Mutating a Nanobody Against the Sulfurtransferase Subunit TusB

The nanobody covers a patch of TusB where helices and neighboring loops present hydrophobic side chains among polar and charged ones. The target comes from an uncultured Pseudoteredinibacter species.

Target sequence: MSSLHTINTQQTEAMQHCSTCCTSKDAILFFADGVLHTLIQKEMAALKQKGIALYVLSDDLIARGLPTDSSLVQAINYDRWVDLTASYKNSVNWS

Starting nanobody sequence: DVQLVESGGGLVQPGGSLRLSCAASESILSRATVAWYRQGPGEQRELVAVIDTRGTTLYADSVKGRFTISRDNAKNMVYLLMSNLRPEDTAVYYCNRLRRSPWGQGTQVTVSS

Predicted starting complex, target first:
Amino acid sequence: MSSLHTINTQQTEAMQHCSTCCTSKDAILFFADGVLHTLIQKEMAALKQKGIALYVLSDDLIARGLPTDSSLVQAINYDRWVDLTASYKNSVNWS
Amino acid sequence: DVQLVESGGGLVQPGGSLRLSCAASESILSRATVAWYRQGPGEQRELVAVIDTRGTTLYADSVKGRFTISRDNAKNMVYLLMSNLRPEDTAVYYCNRLRRSPWGQGTQVTVSS
Repeated sequence: MSSLHTINTQQTEAMQHCSTCCTSKDAILFFADGVLHTLIQKEMAALKQKGIALYVLSDDLIARGLPTDSSLVQAINYDRWVDLTASYKNSVNWS
Repeated sequence: DVQLVESGGGLVQPGGSLRLSCAASESILSRATVAWYRQGPGEQRELVAVIDTRGTTLYADSVKGRFTISRDNAKNMVYLLMSNLRPEDTAVYYCNRLRRSPWGQGTQVTVSS
């Protein structure tokens, strides 16, 4: 089954639990405080190596003065989030 | 060019503590996302801790529970409190606004028995 996982917290436990549940058919979208995880390049690279697609809400990066041009994590807007949600069988939020 | 100046490094025994300081002009640190990085011998610079403009913090797994990043807006300073230090924490530590040039000279932390 393909799932879109969303993470809205900087808490390590949420990221750890999410990564345990992800398969190579899944994606992760970081938003709100969760966008901070995208700054840990080693973690993002490890997830990408597992085949997990990585997205981050650009509005939340911009609100925090964070870069939007990562090669590991694709910055997207709300319209793309709607499209992503439609393309996965279900969604799971980790908070 | 505005450059951040790191200080507070030194030689410390395993299990010890140090507090690193990051200074710049007042306007830059009080309203910027600031991160601490470290670079060990022959290694790439790696992110250690970050504090964003809202005060939200995140830490690399290798230092979680031992290091604390903080900001003092009244003093226009960012700190990294390092406790329970280990030999693998030996590195030059840098503060930076998310990999922006120029980098400071850094401050050496050496943890040895």

All structures and outcomes here are computational predictions, untested by experiment. Numbering runs sequentially along each chain, without an antibody scheme. Mutations are always in the nanobody, and the residues they contact belong to TusB. Each mutant is compared with the template, the best design so far.

1. R54W and L58F alter CDR2, where Arg54 lies against the like-charged target Arg64 and Leu58 contacts Leu36, His37 and Ile40. The pair is computed to be unfavorable. Trp54 meets Ala63 and Arg64, while Phe58 keeps leucine's partners and adds Gln10. These contacts do not explain the setback.

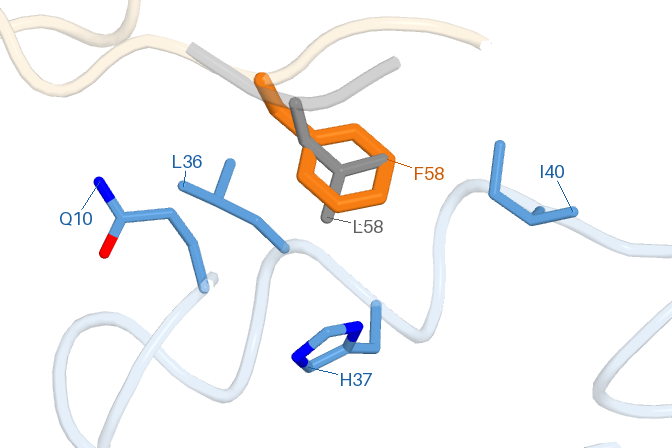
L58F beside target Gln10, Leu36, His37 and Ile40, with the old side chain gray, the new one orange and target residues blue. In every panel, a dashed line is a polar contact in that particular model; the description keeps to bonds found in a majority of the models.

2. T33W, D52E and R54Y replace three neighbors of target Arg64. Thr33 in CDR1 hydrogen-bonds to its backbone and touches Leu66, Asp52 forms a salt bridge with it, and Arg54 rests against it. The mutant is predicted to destabilize the complex greatly. No reliable pose emerges, possibly because larger side chains crowd this site.

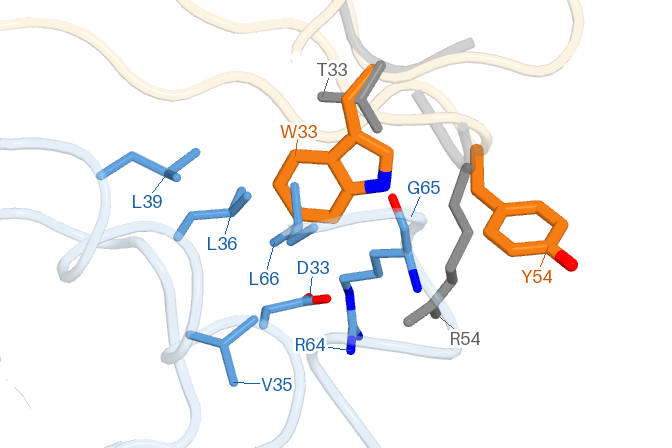
T33W and R54Y overlaid on the template's pose, near target Leu36, Arg64 and Leu66.

3. T53L, L58K and L98E change Thr53, which grazes Ala63 and Arg64; Leu58, on Leu36, His37 and Ile40; and CDR3's Leu98, on Leu39 and Leu66. The result is computed to be unfavorable. Its pose is uncertain, but placing two charges against largely hydrophobic surfaces is a plausible cause.

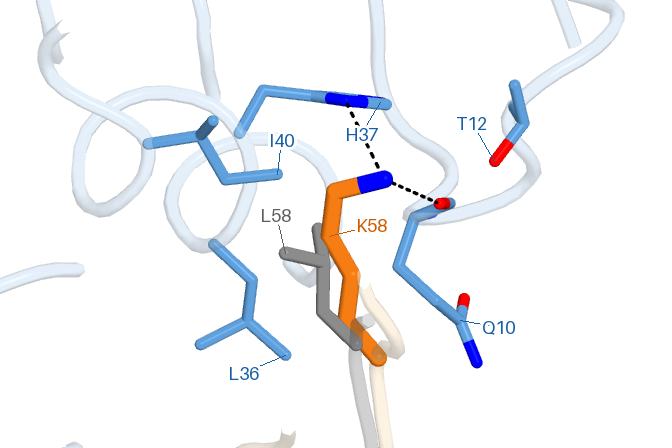
L58K with target Leu36, His37 and Ile40.

4. R54Y, T56S and T57W all fall in CDR2. Arg54 adjoins Arg64, Thr56 contacts the target's Gln10, Asp33 and Leu36, and Thr57 brushes Gln10 and Leu36. The combination is computed to be strongly unfavorable. The nanobody cannot be placed reliably; losing Thr56's methyl group may matter, as may either new aromatic ring.

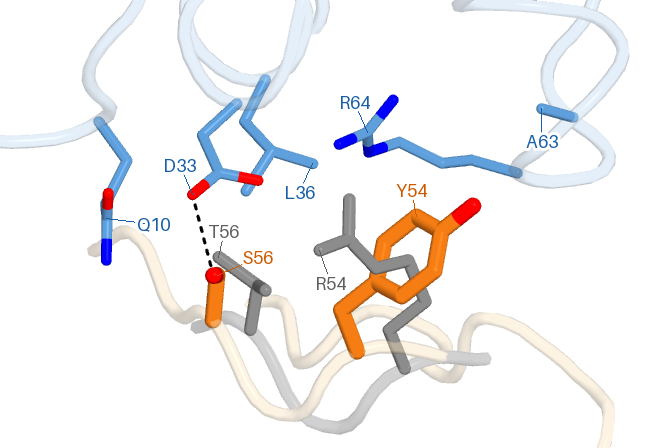
T56S and R54Y with target Gln10, Asp33, Leu36 and Arg64.

5. T33W, T56K and T57S replace the threonines that bond to Arg64's backbone, rest on Gln10, Asp33 and Leu36, and skim Gln10 and Leu36, respectively. Severe destabilization of the complex is predicted. Without a dependable pose, excess bulk at binder position 33 or 56 is only a suspicion.

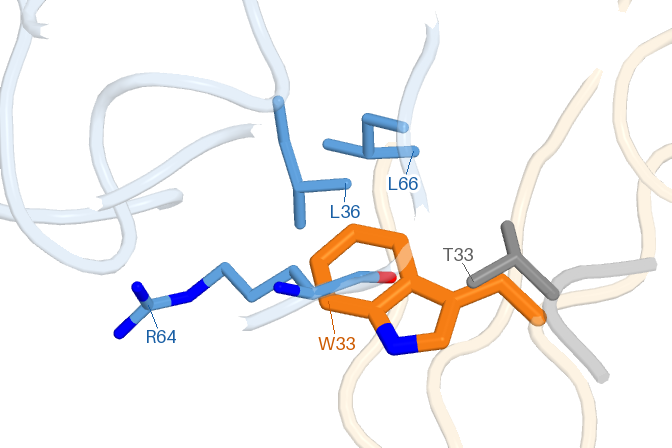
T33W with target Leu36, Arg64 and Leu66.

6. D52E, T56W and Y59T lengthen the acid paired with Arg64, enlarge the threonine on Gln10, Asp33 and Leu36, and remove a tyrosine that grazes Ile40. This set is computed to be highly unfavorable. The pose is unresolved. Glutamate preserves the charge, but its extra methylene could misalign the salt bridge.

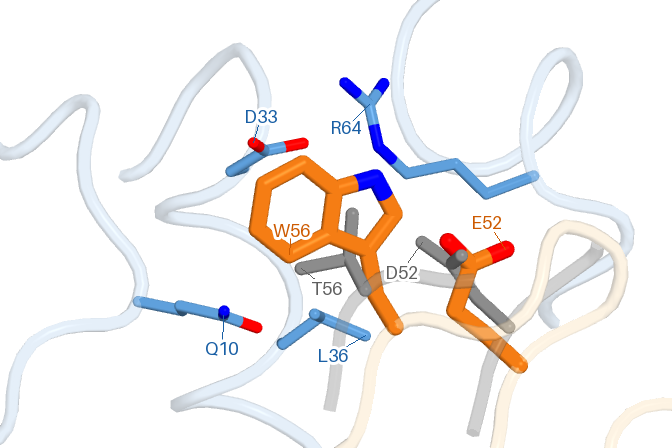
T56W and D52E with target Gln10, Asp33, Leu36 and Arg64.

7. T33R, T56I and L58R replace Thr33 beside Arg64 and Leu66, along with Thr56 and Leu58, which share target Leu36. They are predicted to destabilize the complex markedly. No convincing arrangement is found. One new arginine may repel Arg64, while the other brings charge to a mostly nonpolar patch.

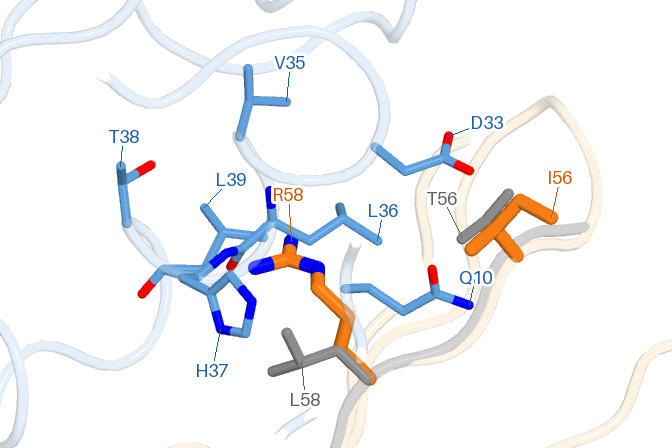
T56I and L58R overlaid on the template's pose, near target Asp33, Leu36 and His37.

8. T56R and L98Y enlarge Thr56, on Gln10, Asp33 and Leu36, and Leu98, on Leu39 and Leu66. The outcome is computed to be unfavorable. Arg56 forms a salt bridge with target Asp33 but leaves Leu36, and Tyr98 adds Pro67. Binder Arg99 gains a bridge to Asp69, while binder Lys64 loses one to Glu13. The new ion pairs may not repay the lost contacts, since exposed charges are already well solvated.

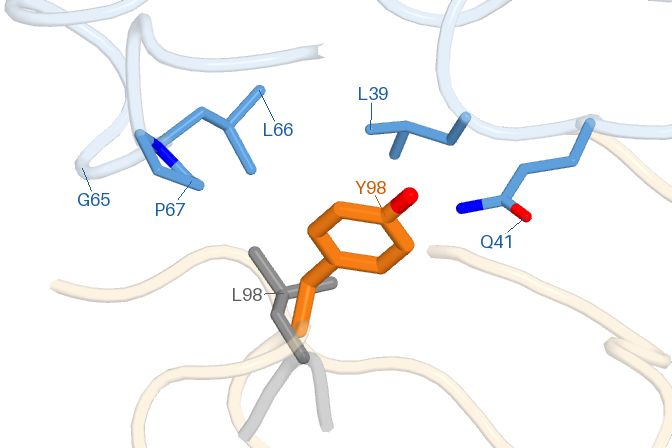
L98Y with target Leu39, Leu66 and Pro67.

9. L58E and R99T replace the leucine on Leu36, His37 and Ile40 and a CDR3 arginine that just reaches Gln41. The prediction is strongly unfavorable. No pose is trustworthy, but the cost of burying a carboxylate against hydrophobic residues is a likely contributor.

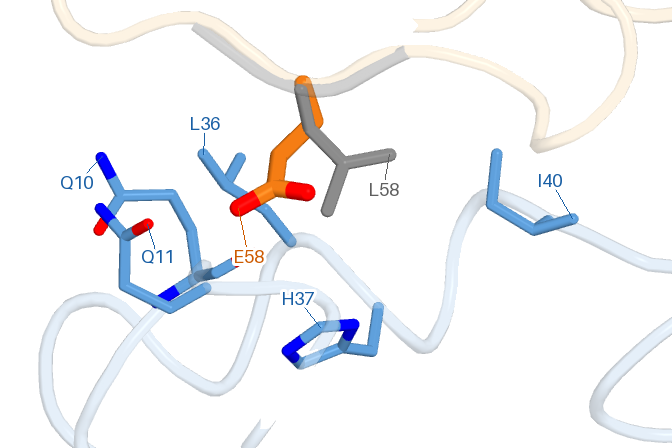
L58E overlaid on the template's pose, near target Leu36, His37 and Ile40.

10. R54K, T56N and Y59W are fairly conservative changes to residues lying against Arg64, against Gln10, Asp33 and Leu36, and lightly against Ile40, respectively. Together they are predicted to destabilize the complex greatly. The pose is indeterminate, though asparagine may cover Leu36 less well than threonine does.

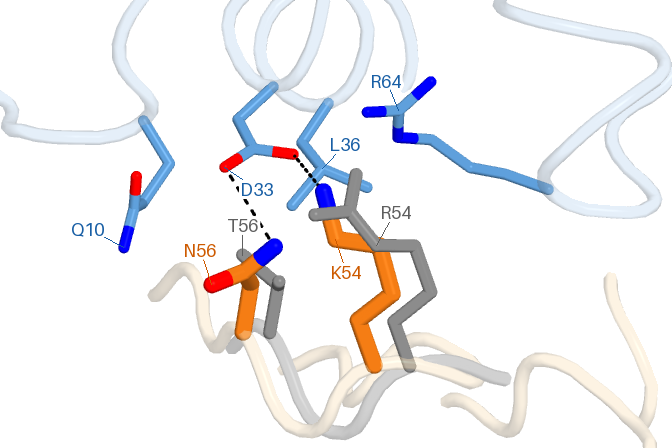
T56N and R54K with target Gln10, Asp33, Leu36 and Arg64.

11. D52Y, T53D and R99K change Arg64's salt-bridge partner, a threonine skimming Ala63 and Arg64, and the arginine near Gln41. This mutant is computed to be very unfavorable. It has no credible pose, suggesting that an acid moved one position along may not substitute for Asp52.

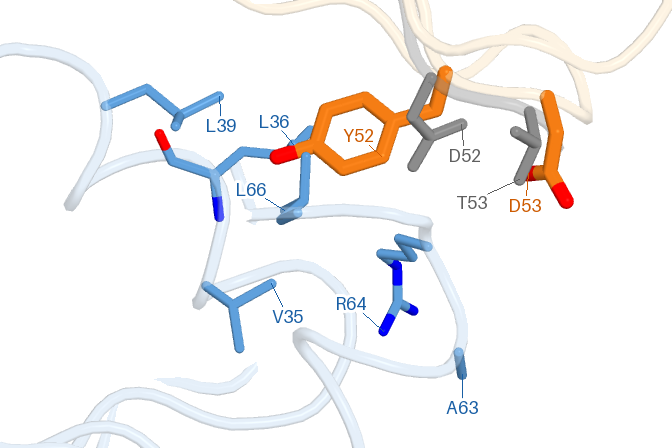
D52Y and T53D overlaid on the template's pose, near target Ala63, Arg64 and Leu66.

12. A32L, T33A and T53I alter Ala32, which has no steady target contact; Thr33, which bonds to Arg64's backbone and touches Leu66; and Thr53, which grazes Ala63 and Arg64. The mutant is predicted to stabilize the complex greatly and becomes the template. Ile53 lies against Ala63, Arg64 and Gly65 and forms a main-chain hydrogen bond with Arg64. Ala33 loses its hydrogen bond and only brushes the target, Leu32 makes no lasting contact, and binder Leu98 gains Pro67. A smaller residue 33 and a hydrophobic residue 53 may let CDR2 settle closer, although no mutation is tested alone.

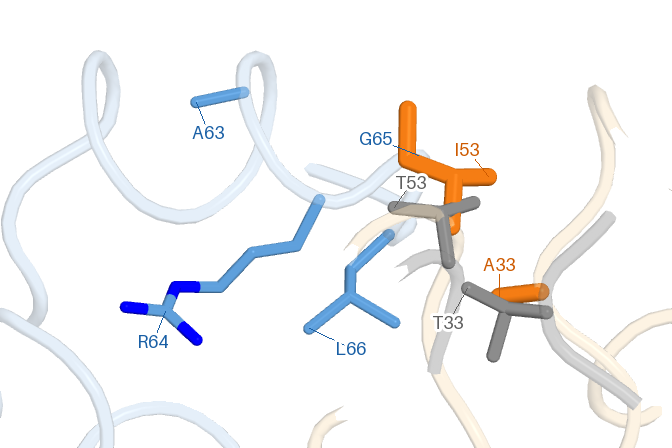
T53I and T33A with target Ala63, Arg64, Gly65 and Leu66.

13. L29I and I53L exchange isomers at CDR1's Leu29, which lacks steady target contact, and at Ile53, on Ala63, Arg64 and Gly65. The pair is computed to be favorable and is carried forward. Leu53 keeps the main-chain bond and its contacts with Arg64 and Gly65 but leaves Ala63; Ile29 stays off the interface. The contacts do not account for the gain, but Leu53 now seems an unlikely culprit in mutant 3.

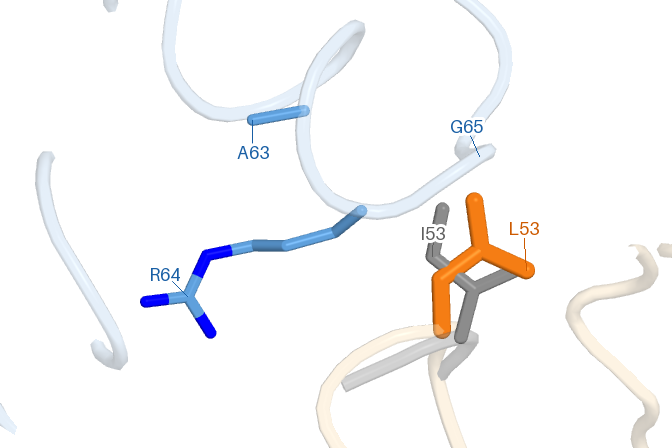
I53L with target Ala63, Arg64 and Gly65.

14. S30G, L98V and R99N shrink Ser30, which has no steady partner; Leu98, now on Leu66 and Pro67; and Arg99, now against Gln41. They are predicted to stabilize the complex, giving a new template. Val98 contacts Leu39 and Pro67, Asn99 merely brushes Gln41, and Gly30 remains uninvolved. Binder Lys64 loses its bridge to Glu13, which thus appears dispensable. A compact hydrophobic residue may suit position 98, but credit cannot be assigned.

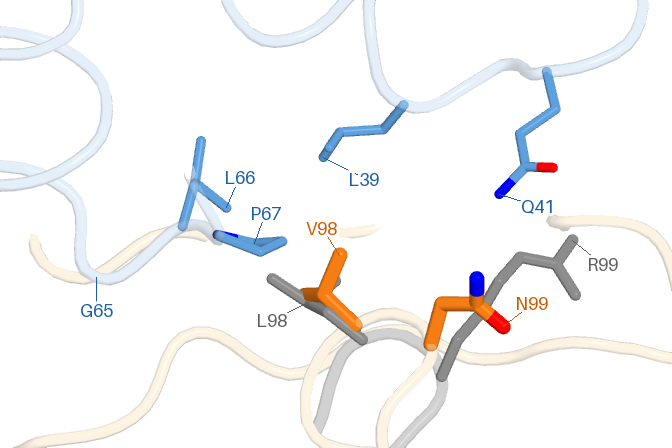
L98V and R99N with target Leu39, Gln41, Leu66 and Pro67.

15. A33L, D52N and N99D enlarge the alanine now resting on Gly65, neutralize Arg64's partner and add charge near Gln41. The changes are computed to be strongly unfavorable. No reliable pose remains, consistent with crowding at binder position 33, loss of the salt bridge, or both.

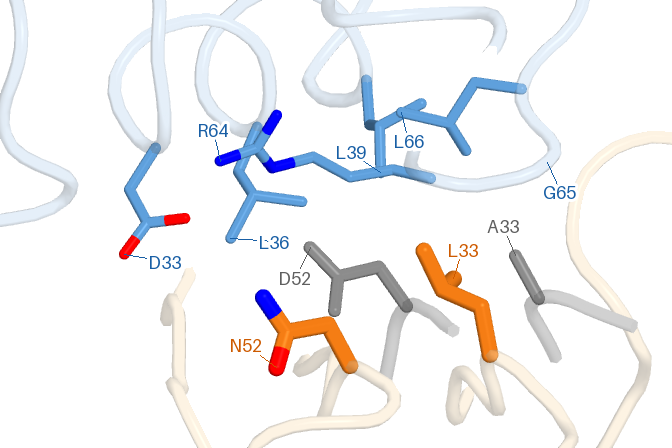
A33L and D52N with target Arg64, Gly65 and Leu66.

16. A33R and L58W enlarge Ala33, on Gly65, and Leu58, on Leu36, His37 and Ile40. A large destabilization of the complex is predicted. The nanobody's placement is uncertain, and either side chain may be too big for its site.

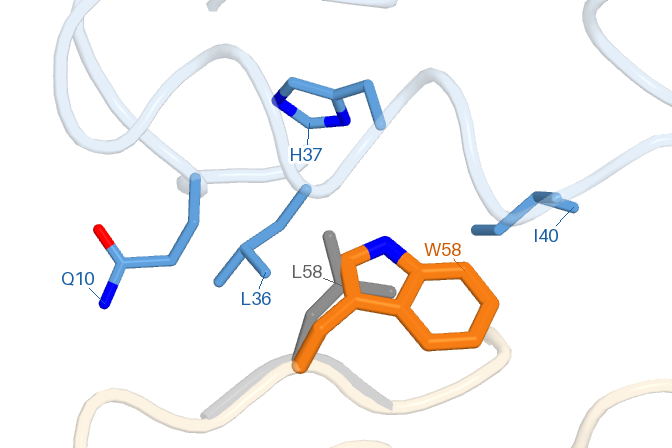
L58W overlaid on the template's pose, near target Leu36, His37 and Ile40.

17. V50G and T57I change CDR2's Val50, which touches Leu39, and Thr57, which skims Gln10 and Leu36. The pair is computed to be unfavorable. Gly50 loses the Leu39 contact, while Ile57 remains as peripheral as threonine, so the missing valine side chain is the likelier cause.

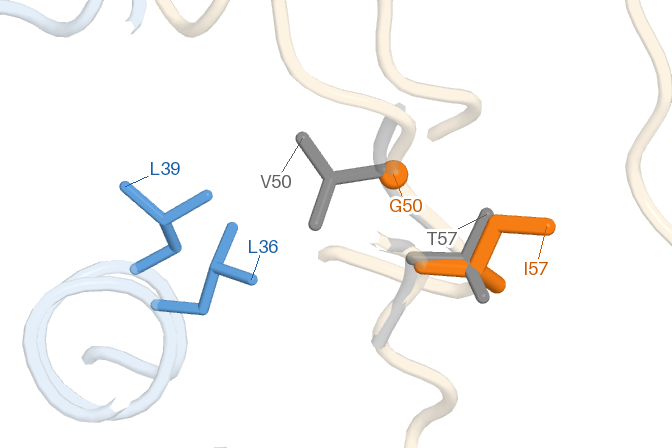
T57I and V50G with target Leu36 and Leu39.

The best design is mutant 14, which carries L29I, S30G, A32L, T33A, T53L, L98V and R99N. It is predicted to be far more favorable than the start, with a confidently modelled interface.

Final nanobody sequence: DVQLVESGGGLVQPGGSLRLSCAASESIIGRLAVAWYRQGPGEQRELVAVIDLRGTTLYADSVKGRFTISRDNAKNMVYLLMSNLRPEDTAVYYCNRVNRSPWGQGTQVTVSS

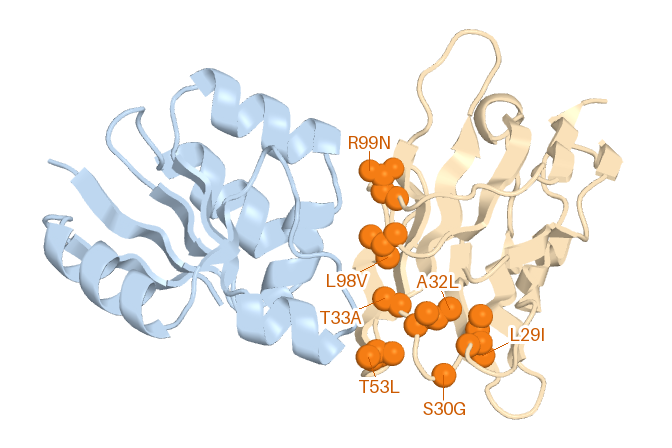
The final complex, with the target pale blue, the binder pale orange and side chains that differ from the start as orange spheres.

Against TusB, the predictions favor an interface built mainly on CDR2. At the target's Arg64 and Gly65, they favor Asp52 for the salt bridge, a hydrophobic residue 53 with its backbone bonded to Arg64, and a small residue 33. Across target Leu36, His37, Leu39, Ile40 and Pro67, they favor the modestly sized Val50, Thr56, Leu58 and Val98. Binder Arg54 persists despite the like charge nearby, and framework Lys64 hydrogen-bonds to target Thr12.

The predictions disfavor bulk at binder position 33, charged or aromatic residues at 58 and 98, replacing Asp52 or Thr56, and stripping the side chain from position 50. Because every mutant combines several mutations, these preferences are inferred from patterns, and none is established for a single residue.